# Substitutions in a helical minibinder against a DUF2931 family protein

A surface that mixes hydrophobic strands with polar, glycine-containing loops poses a double chemical problem. A binder must cover the nonpolar side chains while giving nearby charges and backbone amides either a partner or access to water. The site studied here, on a DUF2931 family protein from Flavobacteriales, was such a surface, and the binder was a helical protein of 88 residues.

Target sequence, possibly a single domain of the protein: MIKHFMKFFVIISIFWQLFSCEKIGTMHDNFPYSVTATSPTEYPTEVHLGFFTDAQNQLICGVPKTGMLQAGWQGDGAKGGQGGSVIPAHIDLTYVAYAEKKFYHLDADLPKEKILEAFRKGYLTQSNEIGEDGKKMMVPAHYDILTVGMAPGGMVVIWLSGNKSRVEICRLQAKETFVDKDKFMPNPDPNETQEEFFALGFKIAIPDSIKAEIEQKGIPFKLWDDYRIRYKYRFVVNAYDDKDKVTGVHNLQYSGEEDFITEISDAEKYREQGIPYNVTVEFTKYFVNIIFDDRETLSVFEELQKKHPGKPIDIVLKPTFMYKEIKVSVKCEQEEIPLTKYKVKSIAGG

Starting binder sequence: MTLKQFVKSAVNSLDILLEKGHNFAPAFTTVLGGMDGALILSYDEDEFVEEFEKEVLKLKDKYGITEDDLEFMRDEIHSHFDMLRARQ

Every statement about binding rests on a prediction, with structures and outcomes alike computed rather than measured.

In the starting model, binder helix 1 lay against target residues L49 and F51 and formed a salt bridge from its K20 to target D92. Helix 2 covered target L59 and C61, and its end, with the following loop, made backbone hydrogen bonds to target K65, G81 and Q82. Helix 5 also met the target at G81 and Q82. A script chose each substitution and applied it to the current lead, the best design up to that point.

## Trial 1: I16E

With I16E in binder helix 1, predicted affinity rose. Isoleucine had rested against target L49, and glutamate kept that contact while adding a hydrogen bond to target H48. Its methylene groups and polar tip plausibly suited a spot where a leucine adjoins a histidine. Elsewhere, binder Q5 reached target P186, while binder M35 and L84 lost their contacts with target G81. This design became the current lead.

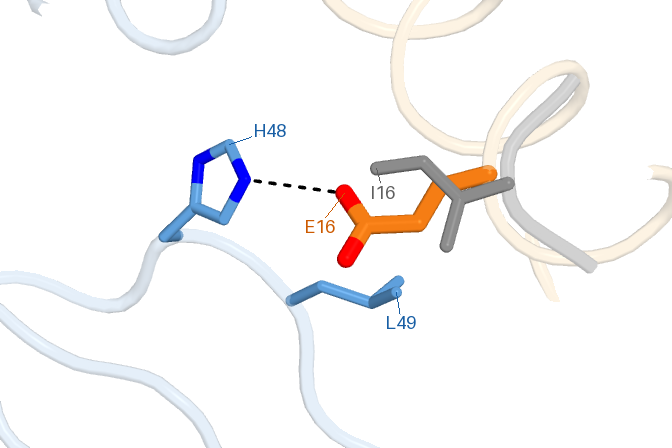
The I16E substitution beside target H48 and L49, with the old side chain in gray, the new one in orange and target residues in blue. Dashes in these pictures mark polar contacts in a single prediction; only those that persist from model to model count as bonds in the text.

## Trial 2: E16M

E16M ranked about level with the current lead. Methionine gave up the hydrogen bond but lay against both H48 and L49 of the target, while binder Q5 lost its contact with target P186. Nonpolar contact with the histidine could apparently stand in for a hydrogen bond to it. Glutamate was retained.

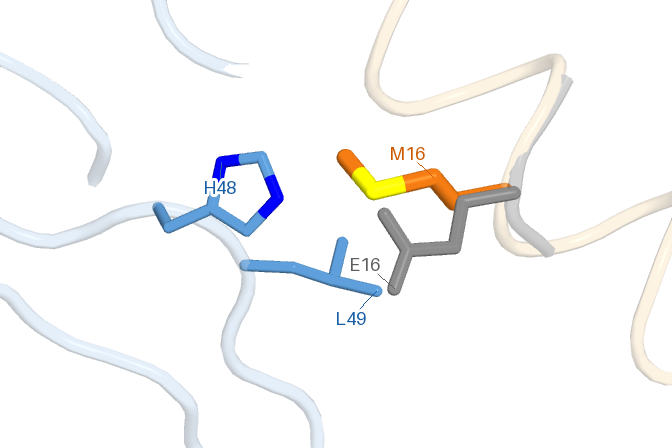
The E16M substitution with target H48 and L49.

## Trial 3: G34A

The calculation favored G34A, at the end of binder helix 2. Alanine preserved the backbone hydrogen bond that glycine had made to target K65 and added contact with target G62. Binder S13 gained a hydrogen bond to target K65, and binder M35 recovered its backbone bond to target G81, although binder M83 drew away from that glycine. The methyl group probably filled a small space over the target strand, and may also have steadied the helix. G34A was carried forward with I16E.

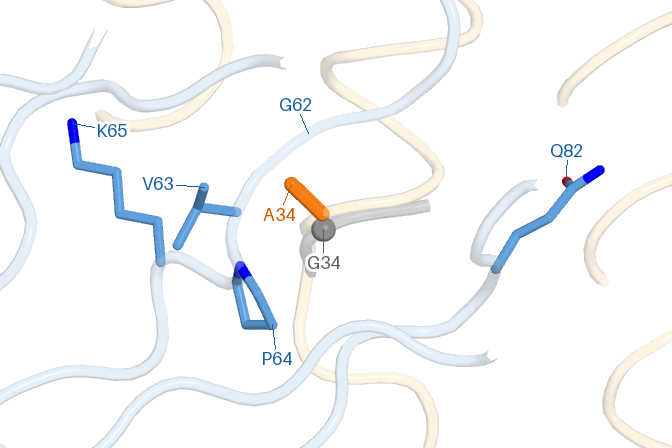
The G34A substitution among target G62, V63, P64, K65 and Q82.

## Trial 4: A34E

Predicted affinity fell sharply with A34E. Glutamate still touched target G62, but the backbone bond to target K65 disappeared, as did the bond from binder S13 to that lysine. Contact with target P186 shifted from binder Q5 and K8 to S9. A likely explanation is that a space suited to a methyl group could not take a larger, charged side chain. Alanine stayed.

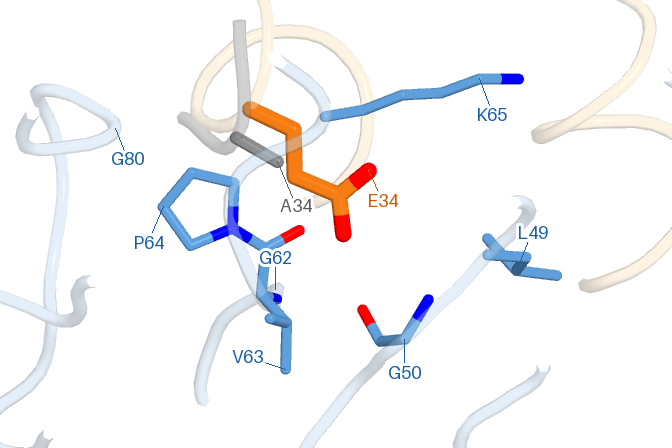
The A34E substitution with nearby target residues, including L49, G62, P64 and K65.

## Trial 5: R87Y

R87Y, in binder helix 5, left the ranking essentially unchanged. Arginine had donated a hydrogen bond to the backbone of target G81, whereas tyrosine found no consistent partner on the target. That bond therefore seemed to contribute little, as is common for hydrogen bonds that compete with water. The current lead kept its arginine.

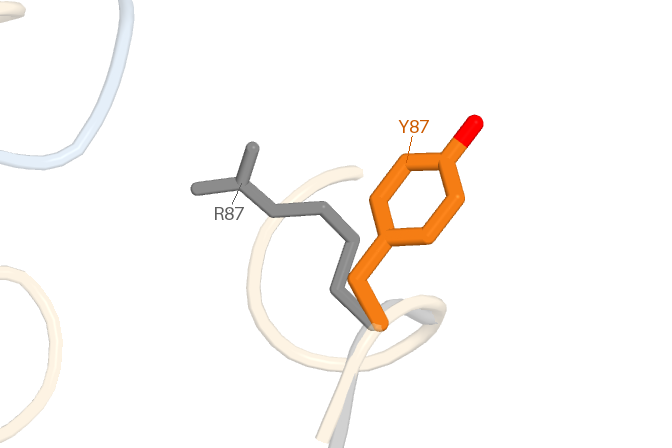
The R87Y substitution, with the earlier binder superimposed on the new pose and no target residue near enough to be drawn.

## Trial 6: L17Y

In binder helix 1, L17Y underperformed in silico. Leucine had sat against target L49 and F51, and tyrosine extended this contact to target L59. However, binder S13 and A34 both lost their hydrogen bonds to target K65. The rigid ring may have shifted the binder enough to disturb its fit along that loop, and the substitution was discarded.

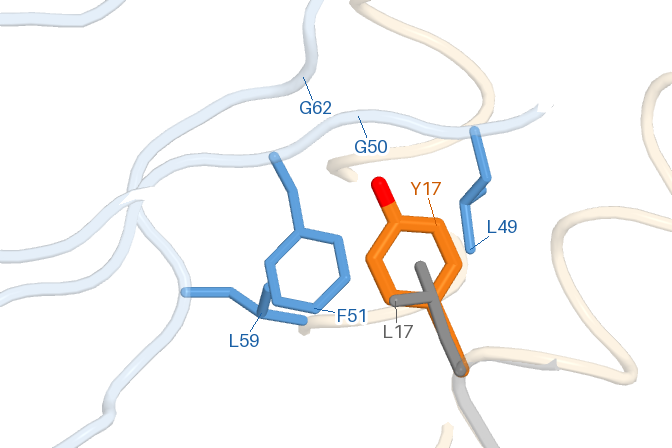
The L17Y substitution near target L49, G50, F51, L59 and G62.

## Trial 7: E16M

Repeated on the lead that now carried A34, E16M again made no appreciable difference to predicted affinity. Methionine exchanged the hydrogen bond to target H48 for nonpolar contact and stayed against target L49, this time with no changes elsewhere. This supported the inference that either way of engaging the histidine would serve. E16 remained in place.

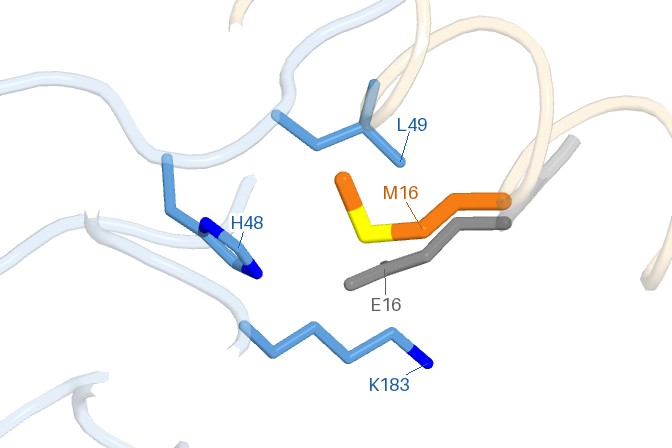
The E16M substitution with target H48, L49 and K183.

## Trial 8: L17F

L17F ranked worse than the current lead. Like tyrosine, phenylalanine added target L59 to the leucine's contacts with L49 and F51, and the bonds from binder S13 and A34 to target K65 were again lost. Binder P26 also parted from target L59. Because phenylalanine has no hydroxyl group, the shared result pointed to the aromatic ring as the difficulty. Leucine was kept.

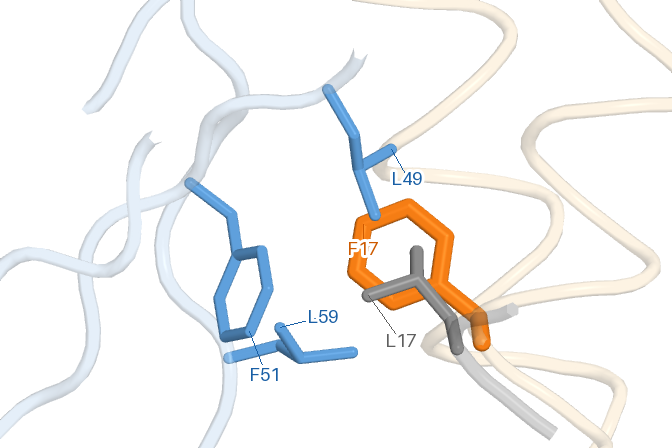
The L17F substitution beside target L49, F51 and L59.

## Trial 9: S9T

S9T, in binder helix 1, was disfavored by the calculation and was not adopted. Serine had only grazed target K65 and P186, while threonine made fuller contact with the lysine. Nothing was lost elsewhere, so the contacts did not explain the result. Threonine's branched side chain may have been awkward within the helix or beside the lysine.

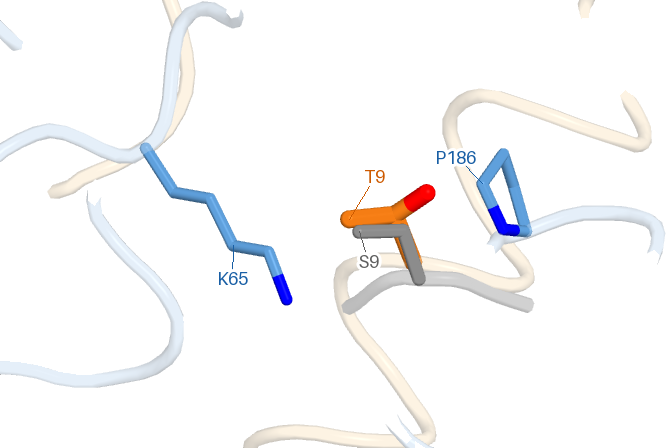
The S9T substitution with target K65 and P186.

## Trial 10: E16R

Reversing the charge with E16R lowered predicted affinity. Arginine remained against target L49 but did not engage target H48. Binder L17 also lost contact with target L49, and binder S13 lost its bond to target K65. Across the variants at position 16, the better-ranked glutamate and methionine both met the histidine, whereas isoleucine and arginine did not, suggesting that this contact mattered more than a negative charge. The lead was unchanged.

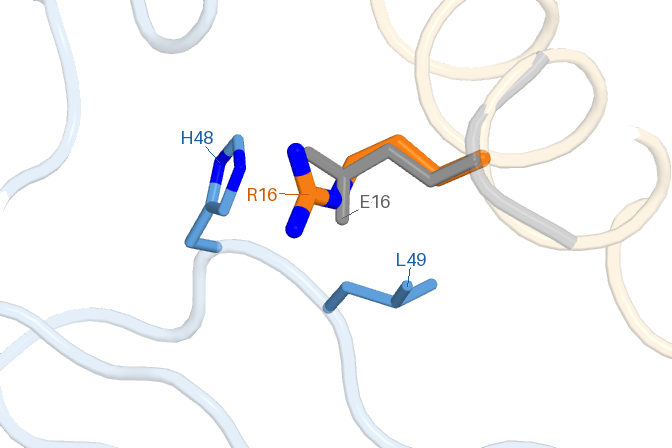
The E16R substitution next to target H48 and L49.

## Trial 11: M83Q

The calculation was indifferent to M83Q in binder helix 5. Methionine had made only glancing contact with target G81 and Q82, and glutamine merely brushed Q82. With so little surface involved, the polarity of this side chain probably mattered little. Methionine was retained.

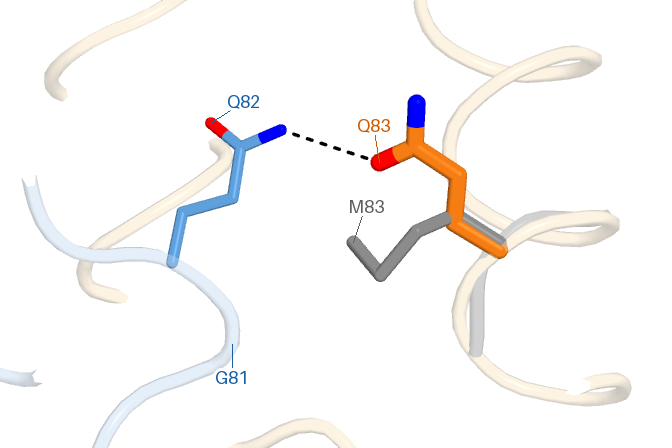
The M83Q substitution near target G81 and Q82.

## Trial 12: A34D

A34D ranked far worse and was rejected. Aspartate kept alanine's contact with target G62 and its backbone bond to target K65, and also reached target P64. Among other rearrangements, binder G33 lost its backbone bond to target Q82, and binder S13 its bond to target K65. Since the backbone bond at position 34 survived here, its loss could not account for both acidic variants. Crowding, or the cost of removing water from a carboxylate, was a more likely common cause, although the trials did not separate size from charge.

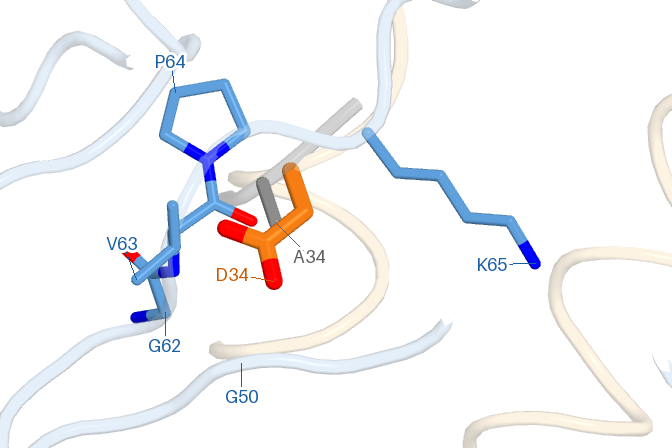
The A34D substitution among target G50, G62, V63, P64 and K65.

## Trial 13: L17M

Predicted affinity held steady with L17M. Like the aromatic residues, methionine kept target L49 and F51 and reached L59, but it left the hydrogen bonds to target K65 intact. Binder H22 gained contact with target F51, while binder Q5 lost target P186. A flexible chain could apparently adapt to this patch where a ring could not, though it offered no advantage over leucine, which stayed.

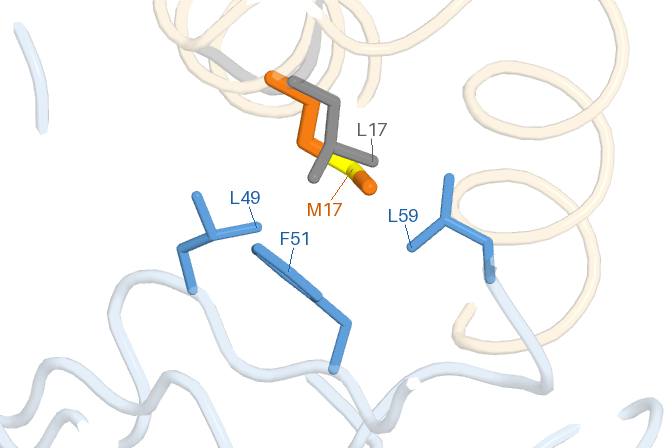
The L17M substitution with target L49, F51 and L59.

## Trial 14: K8T

K8T, in binder helix 1, performed much like the current lead in silico. Lysine had lain against target P186, which the shorter threonine scarcely reached, and binder L17 lost contact with target L49. The contact between lysine and proline thus appeared dispensable. The substitution was not carried forward.

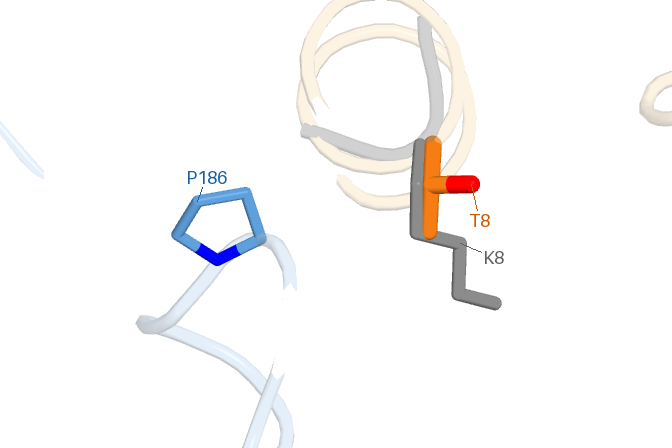
The K8T substitution beside target P186.

## Trial 15: H22V

In the loop between binder helices 1 and 2, H22V had no clear effect on the ranking. Histidine had rested on target L59, and valine only skimmed it. Contacts from binder K20 to target F51 and from binder P26 to target L59 were lost, while binder N12 gained a hydrogen bond to the backbone of target M185. These changes may have offset one another, and histidine was kept.

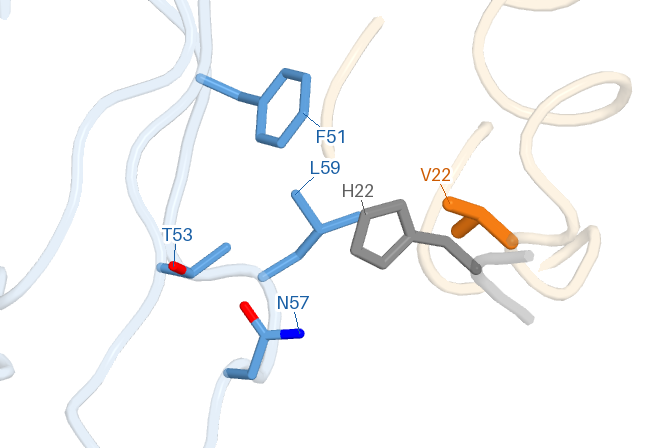
The H22V substitution near target F51, T53, N57 and L59.

## Trial 16: M35R

M35R, in the loop after binder helix 2, outperformed the current lead in silico and was adopted. Arginine preserved methionine's backbone bond to target G81 and added contact with target K65. As arginine and lysine are both positively charged, any benefit from this contact probably came from their long side chains lying together. Contact with target P186 passed from binder K8 to S9, and binder H80 lost target G81. The bond from binder S13 to target K65 also disappeared, suggesting that its loss alone had not explained the earlier declines.

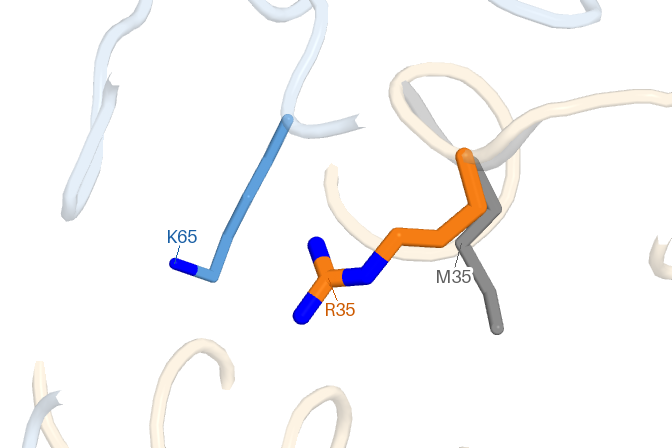
The M35R substitution with target K65.

## The design carrying I16E, G34A and M35R

The best design combined I16E, G34A and M35R. It ranked far better than the starting binder, and its interface was predicted with confidence.

Final binder sequence: MTLKQFVKSAVNSLDELLEKGHNFAPAFTTVLGARDGALILSYDEDEFVEEFEKEVLKLKDKYGITEDDLEFMRDEIHSHFDMLRARQ

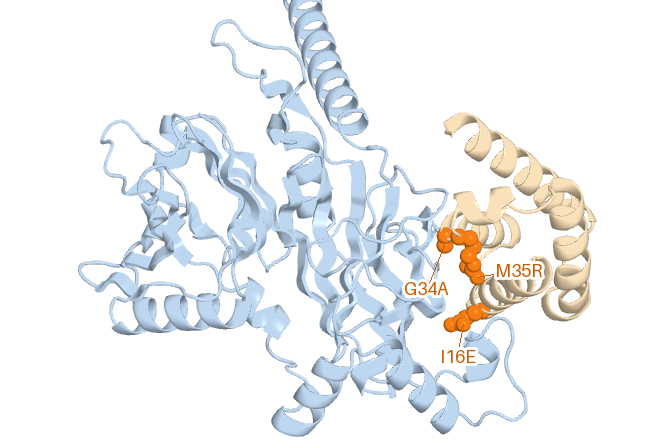
The whole final complex, with the target in pale blue, the binder in pale orange and the side chains that differ from the start as orange spheres.

Along the target's strands, the predictions favored a residue at binder position 16 that met both H48 and L49 of the target, whether glutamate or methionine, and a nonaromatic hydrophobic residue, leucine or methionine, at position 17 against target L49 and F51. Binder K20, P26 and T30 completed this face at target D92, L59 and C61, respectively, but were never varied.

At the target's loops, binder positions 33 to 35 carried the modelled interface through backbone hydrogen bonds to target K65, G81 and Q82. Here the calculation preferred the small methyl group of alanine at position 34, over target G62, and the long side chain of arginine at position 35, beside target K65. Binder positions 8, 22, 83 and 87 each tolerated the one replacement tried. The predictions argued against isoleucine or arginine at binder position 16, aromatic rings at 17, threonine at 9 and, most strongly, an acidic side chain at 34.